# A nanobody against the bacterial esterase YbfF

The surface this nanobody covers on the bacterial esterase YbfF is mostly helical, with loops at its edges. It brings together stretches that lie apart in the sequence and offers a mixture of nonpolar and polar side chains. All structures and effects described here come from a computational prediction, and real binding may differ.

The target sequence: MHYVSTGQGPAVVLIHGLFGNLDNLKNLANALEPHYQVIRVDLPNHGQSQHWQQMDYPQLAQECVNLLSTLAIPEAHFVGHSMGGKVAMALALLHPEKVTSLVVADIAPVSYSPRHQKVFAGLTSLPLDSKTTRKTALEHLLAADIDVGTAQFLLKNLQRTDTGFEWKMNLAGLIENYPQIIGWDMPNNSFNKPCFFIRGGESEYVTAEHTDAIMQQFPKVSAKTINGTGHWLHAQKPEIFNRLVVEFIDKHSV

The starting nanobody: QVQLVQSGGGLVQAGGSLRLSCAASVRISSLAFMGWYRQAPGKQRELVADITGGGSKIYADSGKGRFTISRDNAKNTVYLQMNRLKPEDTAVYYCHAIRVGPNSGLAWGQGTQVTVSS

Predicted structure:
Amino acid sequence: MHYVSTGQGPAVVLIHGLFGNLDNLKNLANALEPHYQVIRVDLPNHGQSQHWQQMDYPQLAQECVNLLSTLAIPEAHFVGHSMGGKVAMALALLHPEKVTSLVVADIAPVSYSPRHQKVFAGLTSLPLDSKTTRKTALEHLLAADIDVGTAQFLLKNLQRTDTGFEWKMNLAGLIENYPQIIGWDMPNNSFNKPCFFIRGGESEYVTAEHTDAIMQQFPKVSAKTINGTGHWLHAQKPEIFNRLVVEFIDKHSV
Amino acid sequence: QVQLVQSGGGLVQAGGSLRLSCAASVRISSLAFMGWYRQAPGKQRELVADITGGGSKIYADSGKGRFTISRDNAKNTVYLQMNRLKPEDTAVYYCHAIRVGPNSGLAWGQGTQVTVSS
């Protein structure tokens, strides 16, 4: 896995969501690095990390274990957004000795119904030749009925080449593994260390119906809602989000 | 351009079964997705099921456990087997495909009415 490490102190690993990369959590990393060694990762099939044909949460969790081993870090705090939150939860359930505490941003340990089909349609149909510009790419995604915030986020994966553009992420691999990405087929066990769930107040990803699933697998959970935010809560209200995360990690760091 | 020709559908009693078919004008293994959406009166078109070029299957919650998507690469055809049908499954079912590349993302079939009587 490609990673960036900044700061010194107890380790905190930050994991981005679907179609993201390690830069998505740079603002949080900046808030943590005065007192922590902050490790931001590109998940497999994302950013500059290796491409996989098959991908599931146990395999992603093992890749996090391999990263800690490479860095000689016996355990760390983990902060994951969306898909990255599922990776962090899978790690906590399968390798609890590697996780000091857990922060999960706007995702629940459940299977979700498909919700990215418009995104996949827009991404796969985008022209990548030399006639494409960042403005025409944005217009293309908006025409695919993708909201402007999501479209701008997705276009961070678009990089210029000598002949036009290419996607940084492994789009084909993400399409093939989408059932695993939205699924949750984990052992029926629990993680018995501190964990913190943060949701966007206007987000539909974590609702009251998810409470039992969260409590069953993460009985030491605390939770907060950030009012006036959706799924992109860490970008929409970064000061509030960063404060909540820093306070939680400070409380559980020795 | 990807052309999609649908067959199947019709009227069935609750608890019954129907099979929808969709034939593509190109090799279906070369498409990013091929599958079905449905649109009930007064509602938005919603995903029912998809299959990827690599054969991975995706199901919406409404038909999960009751509907099965499959493909026959030799016939360039994708099938939706719908079992234990409910009145709530009444809709126009549209085959769709997503082609990789710049020349068109999304193709639709003509639509097939499925009506489930109580």

Numbering runs sequentially along each chain, without an antibody scheme. Every substitution is in the nanobody, whose binding loops are CDR1, CDR2 and CDR3. Each design is compared with the parent sequence, meaning the best one so far.

1. We begin with S56N in CDR2, which is predicted to stabilize the complex. Serine hydrogen-bonds to both the backbone and side chain of target E176, and asparagine keeps those bonds while giving up some packing. Elsewhere, binder Y37 meets target Q117 and binder V100 meets target A172, while binder I98 leaves target A121. The local contacts alone do not explain the gain. S56N joins the parent sequence.

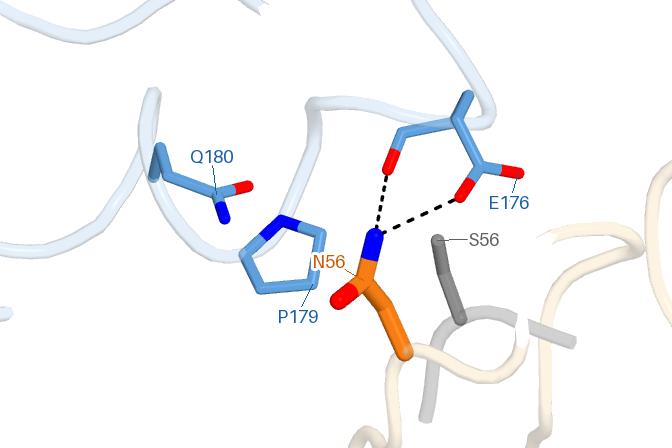
S56N beside target E176, P179 and Q180, with the old side chain in gray, the new one in orange and target residues in blue. In every panel, a dashed line is a polar contact in that particular model; a bond that most other predictions lack is treated as absent in the text.

2. Next come G54V and N56F in CDR2, with S104D in CDR3. The result is a large predicted loss. In the parent, binder G54 and N56 hydrogen-bond to target E176, and binder S104 to the backbone of target T124. Phenylalanine cannot make asparagine's side-chain bonds, which may contribute, but the variant cannot be placed reliably and no single substitution can be blamed.

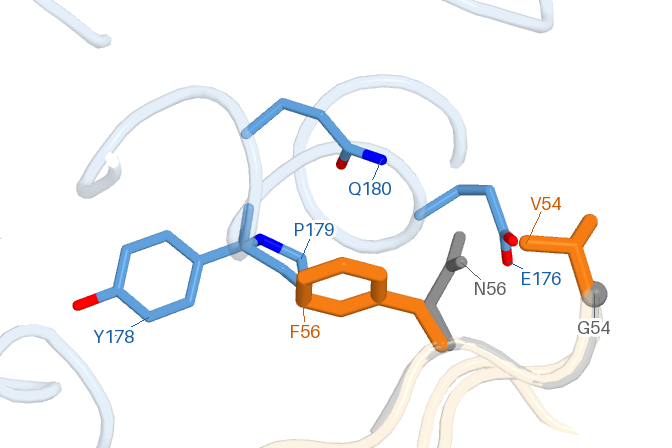
N56F and G54V, overlaid on the parent's pose, near target E176, Y178, P179 and Q180.

3. I58T, in CDR2, is predicted to destabilize the complex greatly. Isoleucine rests against the rings of target P114, Y178 and P179. With threonine, the nanobody's position becomes uncertain. A smaller, more polar side chain probably covers this nonpolar patch poorly.

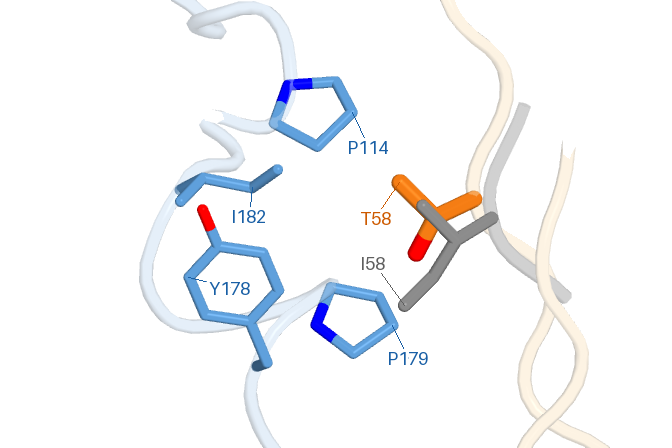
I58T among target P114, Y178, P179 and I182.

4. Combining I58G with the CDR3 substitutions R99F and G105M gives a large predicted loss. Glycine removes the side chain that lies against target P114, Y178 and P179, while the other changes put large nonpolar groups where the parent only grazes target T124. No dependable arrangement emerges. Losing isoleucine is a plausible cause, given design 3, but is not isolated here.

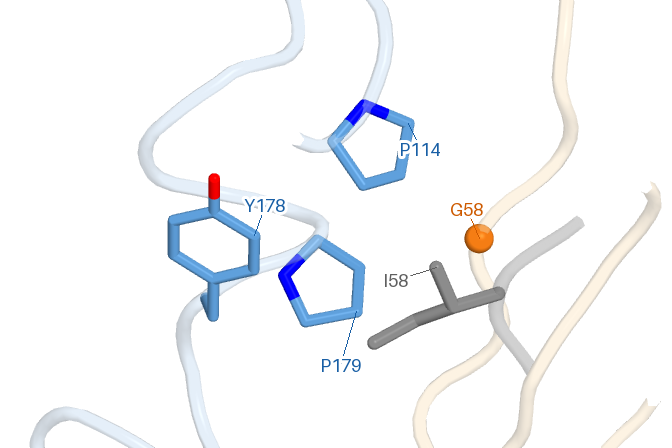
I58G facing target P114, Y178 and P179.

5. Now take G54V alone, which is predicted to destabilize the complex severely. The backbone hydrogen bond to target E176 survives, and valine even adds packing against that residue, so the contacts do not account for the loss. Glycine can adopt backbone angles that strain valine, and this part of CDR2 may need that freedom.

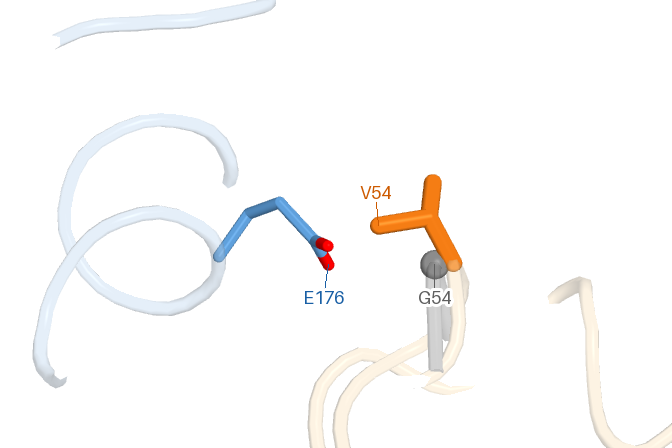
G54V next to target E176.

6. For Y59V, in CDR2, the prediction is a large loss. Tyrosine only brushes target P114, and valine makes no consistent contact. Other residues are affected, though: binder Y37 and L47 lose their packing with target Q117, and binder D61 loses its hydrogen bond to target S113. The tyrosine may help hold this face of the nanobody in position.

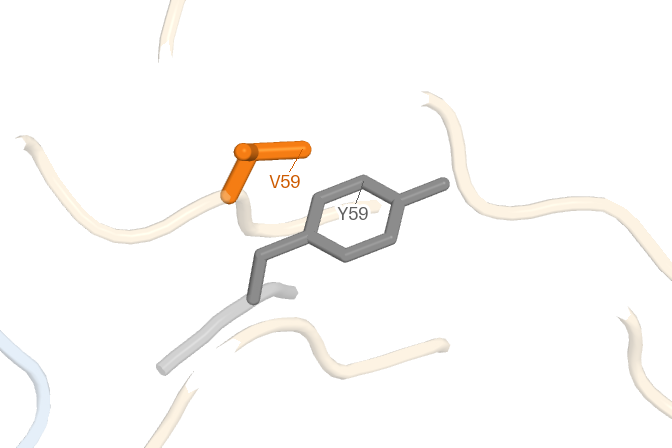
Y59V, with no target residue near enough to draw.

7. With I58F, we see a large predicted loss. Isoleucine's fit against target P114, Y178 and P179 gives way to a complex whose geometry is unresolved. Phenylalanine is also nonpolar, so that property alone seems insufficient. Taken with threonine and glycine, it suggests a patch that selects for size and shape.

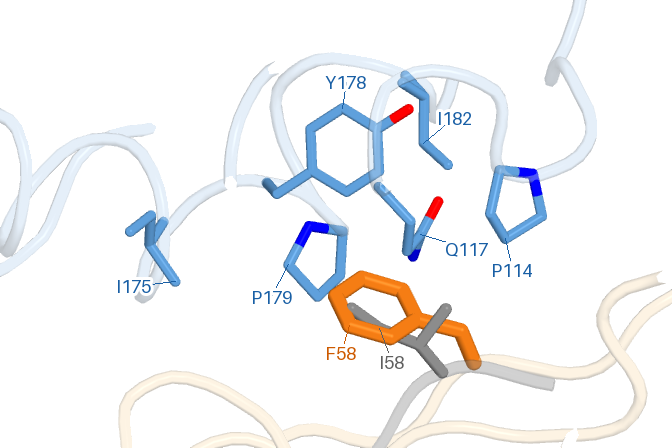
I58F surrounded by target P114, Q117, I175, Y178, P179 and I182.

8. T52A, N56T and I58T, all in CDR2, are together predicted to destabilize the complex strongly. Alanine lacks the hydroxyl that lets binder T52 bond to target E176, and threonine at 56 has a shorter reach than asparagine. The new contacts cannot be read with confidence. Since I58T is already damaging alone, we learn little about its companions.

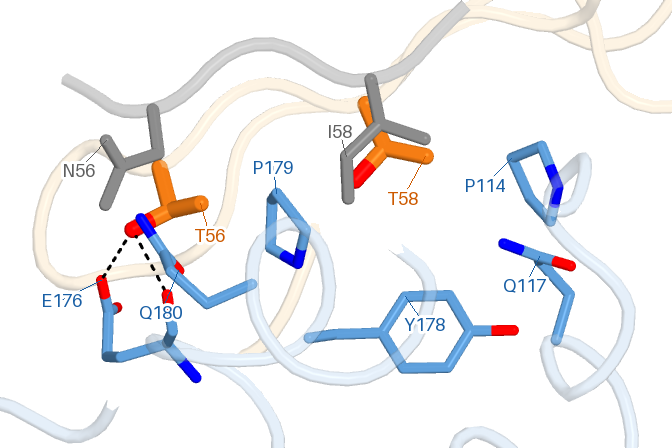
I58T and N56T near target P114, Q117, E176, Y178, P179 and Q180.

9. This design joins F33V in CDR1 to T52E and G53H in CDR2, for a large predicted loss. In the parent, binder F33 lies against target F120 and I175, while binder T52 bonds to target E176 and binder G53 sits at that glutamate's edge. The variant has no trustworthy placement. Reduced nonpolar packing, charge repulsion and crowding are all possible, and we cannot separate them.

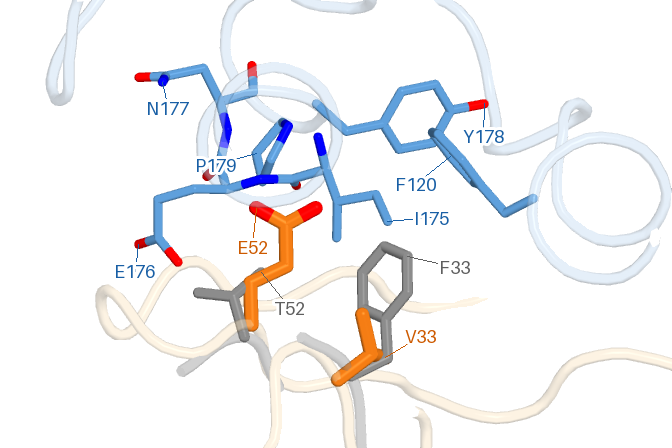
T52E and F33V, superimposed on the parent's pose, with target residues including F120, I175 and E176.

10. G55T, in CDR2, is predicted to destabilize the complex substantially. Both residues make only glancing contact with target E176, yet the nanobody shifts on the target. As at position 54, replacing glycine with a branched side chain may distort the loop.

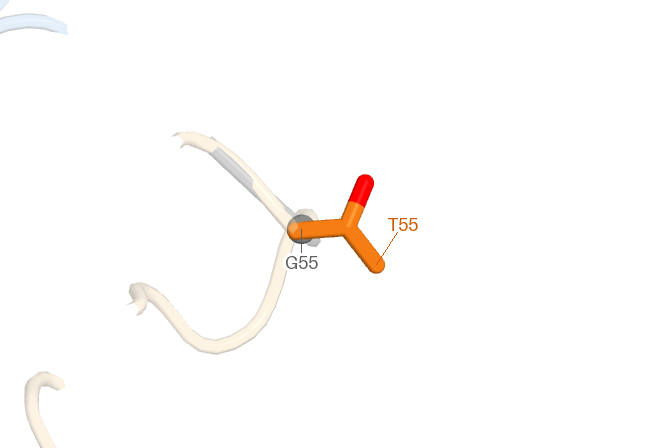
G55T, with no target residue within drawing distance.

11. Y59G brings a large predicted loss. The faint contact with target P114 disappears, and binder Y37 again parts from target Q117, although binder I98 regains target A121. Both replacements of this tyrosine thus point to an indirect, supporting role for its ring.

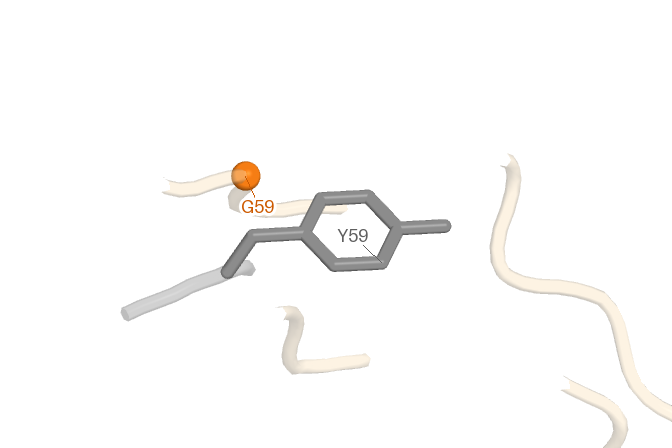
Y59G, with no target residue close enough to appear.

12. V100W, in CDR3, is predicted to stabilize the complex greatly. Valine reaches target L171 and A172, and tryptophan keeps both while extending to target T124 and I175. Its broad ring probably helps by bridging these two helical stretches. The surroundings adjust too: binder T52 gains packing with target I175, binder I98 moves from target T124 to A121, and binder G101 forms a backbone hydrogen bond with target T124. Binder A32 and Y37 lose packing with target I175 and Q117, respectively. The parent sequence now carries S56N and V100W.

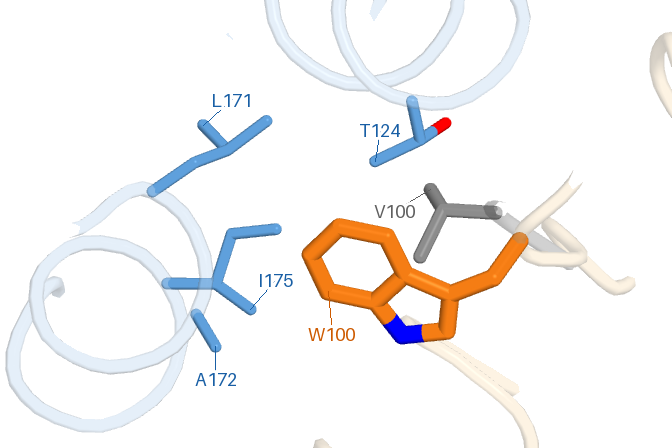
V100W against target T124, L171, A172 and I175, with the earlier binder overlaid on the new pose.

13. G55R in CDR2, with N103V and L106I in CDR3, produces a large predicted loss. Arginine, like glycine, hardly engages target E176, and isoleucine preserves leucine's contact with target A121. Position 103, however, loses its backbone-to-backbone hydrogen bond with target S125. That missing bond or the removal of binder G55 could be responsible.

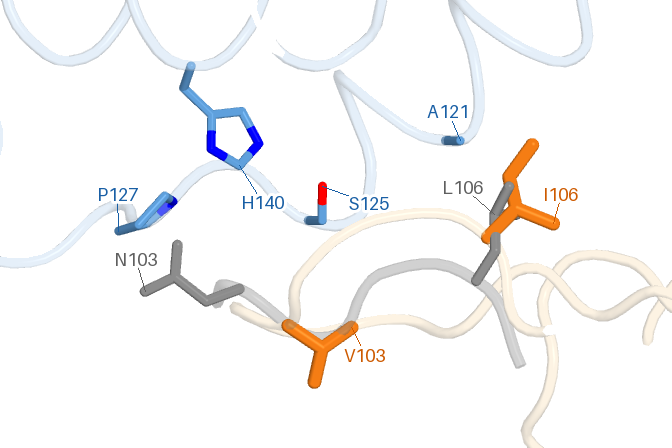
N103V and L106I near target A121, S125, P127 and H140.

14. On its own, T52E is predicted to destabilize the complex sharply. Threonine nestles against target I175 and E176 and hydrogen-bonds to the latter, whereas glutamate leaves the binding arrangement undetermined. A longer, negatively charged side chain probably fits badly beside the target's own glutamate, which could also contribute to design 9.

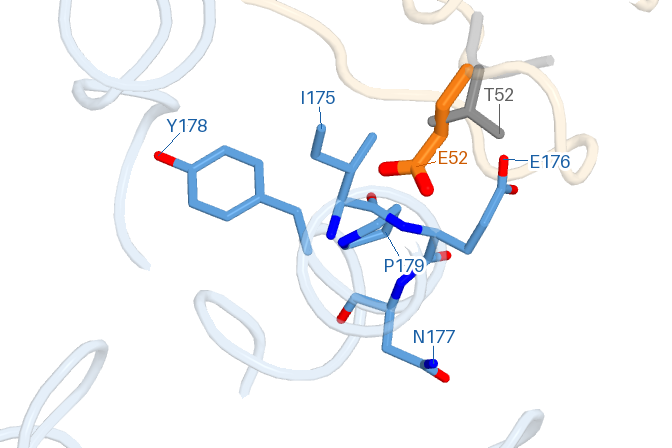
T52E, laid over the parent's pose, beside target I175, E176, N177, Y178 and P179.

15. G101T, in CDR3, leaves predicted stability essentially unchanged. Glycine's backbone hydrogen bond with target T124 is replaced by light contact with target T124 and S125, so that bond appears dispensable. The parent sequence keeps its glycine.

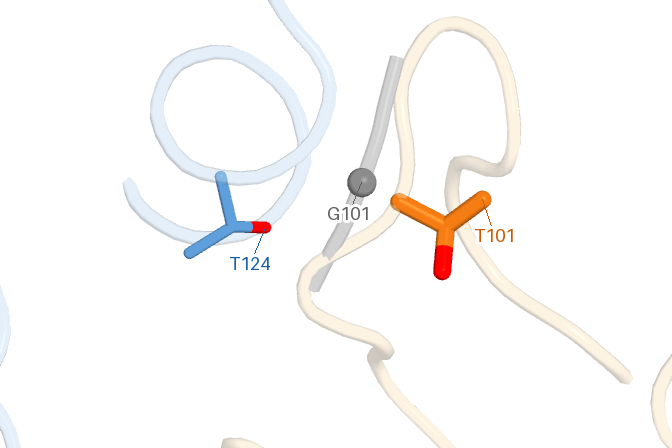
G101T alongside target T124.

16. A32P in CDR1, together with G101T and N103G in CDR3, yields a predicted gain. Proline settles against target T124 and I175, which alanine only skims. Binder T101 again makes light contact, and binder G103 retains the backbone bond to target S125. Elsewhere, binder F33 gains target Y178, binder I98 gains target Q117, and the backbone of binder G53 bonds to target E176. Proline may fill a gap and stiffen CDR1, but neither A32P nor N103G is tested alone, so the credit belongs to the combination. All three are kept.

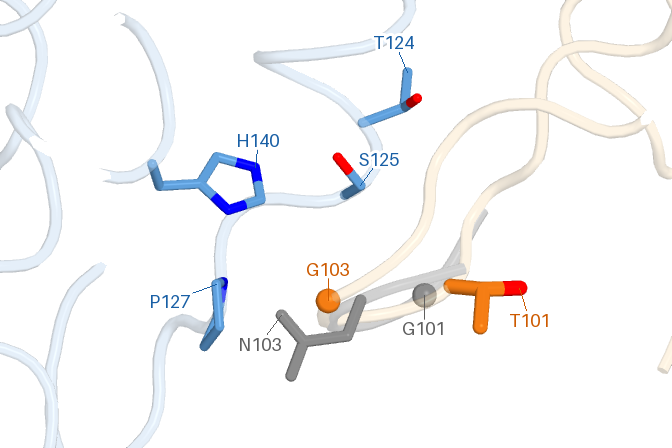
N103G and G101T near target T124, S125, P127 and H140.

Design 16 is the best overall, carrying A32P, S56N, V100W, G101T and N103G. It represents a large predicted gain over the start, with a confidently modelled interface.

Its sequence: QVQLVQSGGGLVQAGGSLRLSCAASVRISSLPFMGWYRQAPGKQRELVADITGGGNKIYADSGKGRFTISRDNAKNTVYLQMNRLKPEDTAVYYCHAIRWTPGSGLAWGQGTQVTVSS

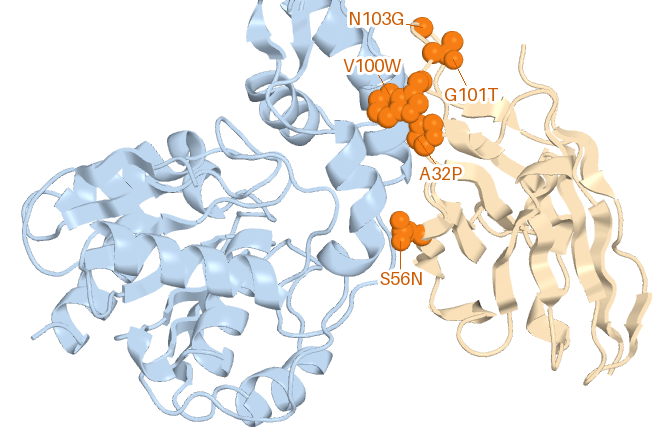
The whole final complex, with the target in pale blue, the binder in pale orange and side chains that differ from the start as orange spheres.

So what does this target want from a binder? The predictions favor well-fitted nonpolar side chains: a broad aromatic at binder position 100 spanning target T124, L171, A172 and I175, and isoleucine at 58 against target P114, Y178 and P179. Binder F33 and P32 add packing around target I175, though their individual contributions are untested.

They also favor neutral hydrogen-bond donors around target E176, supplied by binder T52, N56 and the backbone of the glycine-rich CDR2 turn. In CDR3, the best design keeps a backbone bond from position 103 to target S125, while position 101 accepts glycine or threonine.

The changes they disfavor in the binder are a negative charge at 52, a smaller or aromatic residue at 58, and the replacement of G54, G55 or Y59. Those last residues offer the target little side-chain contact, yet they appear to support the parts of the nanobody that do.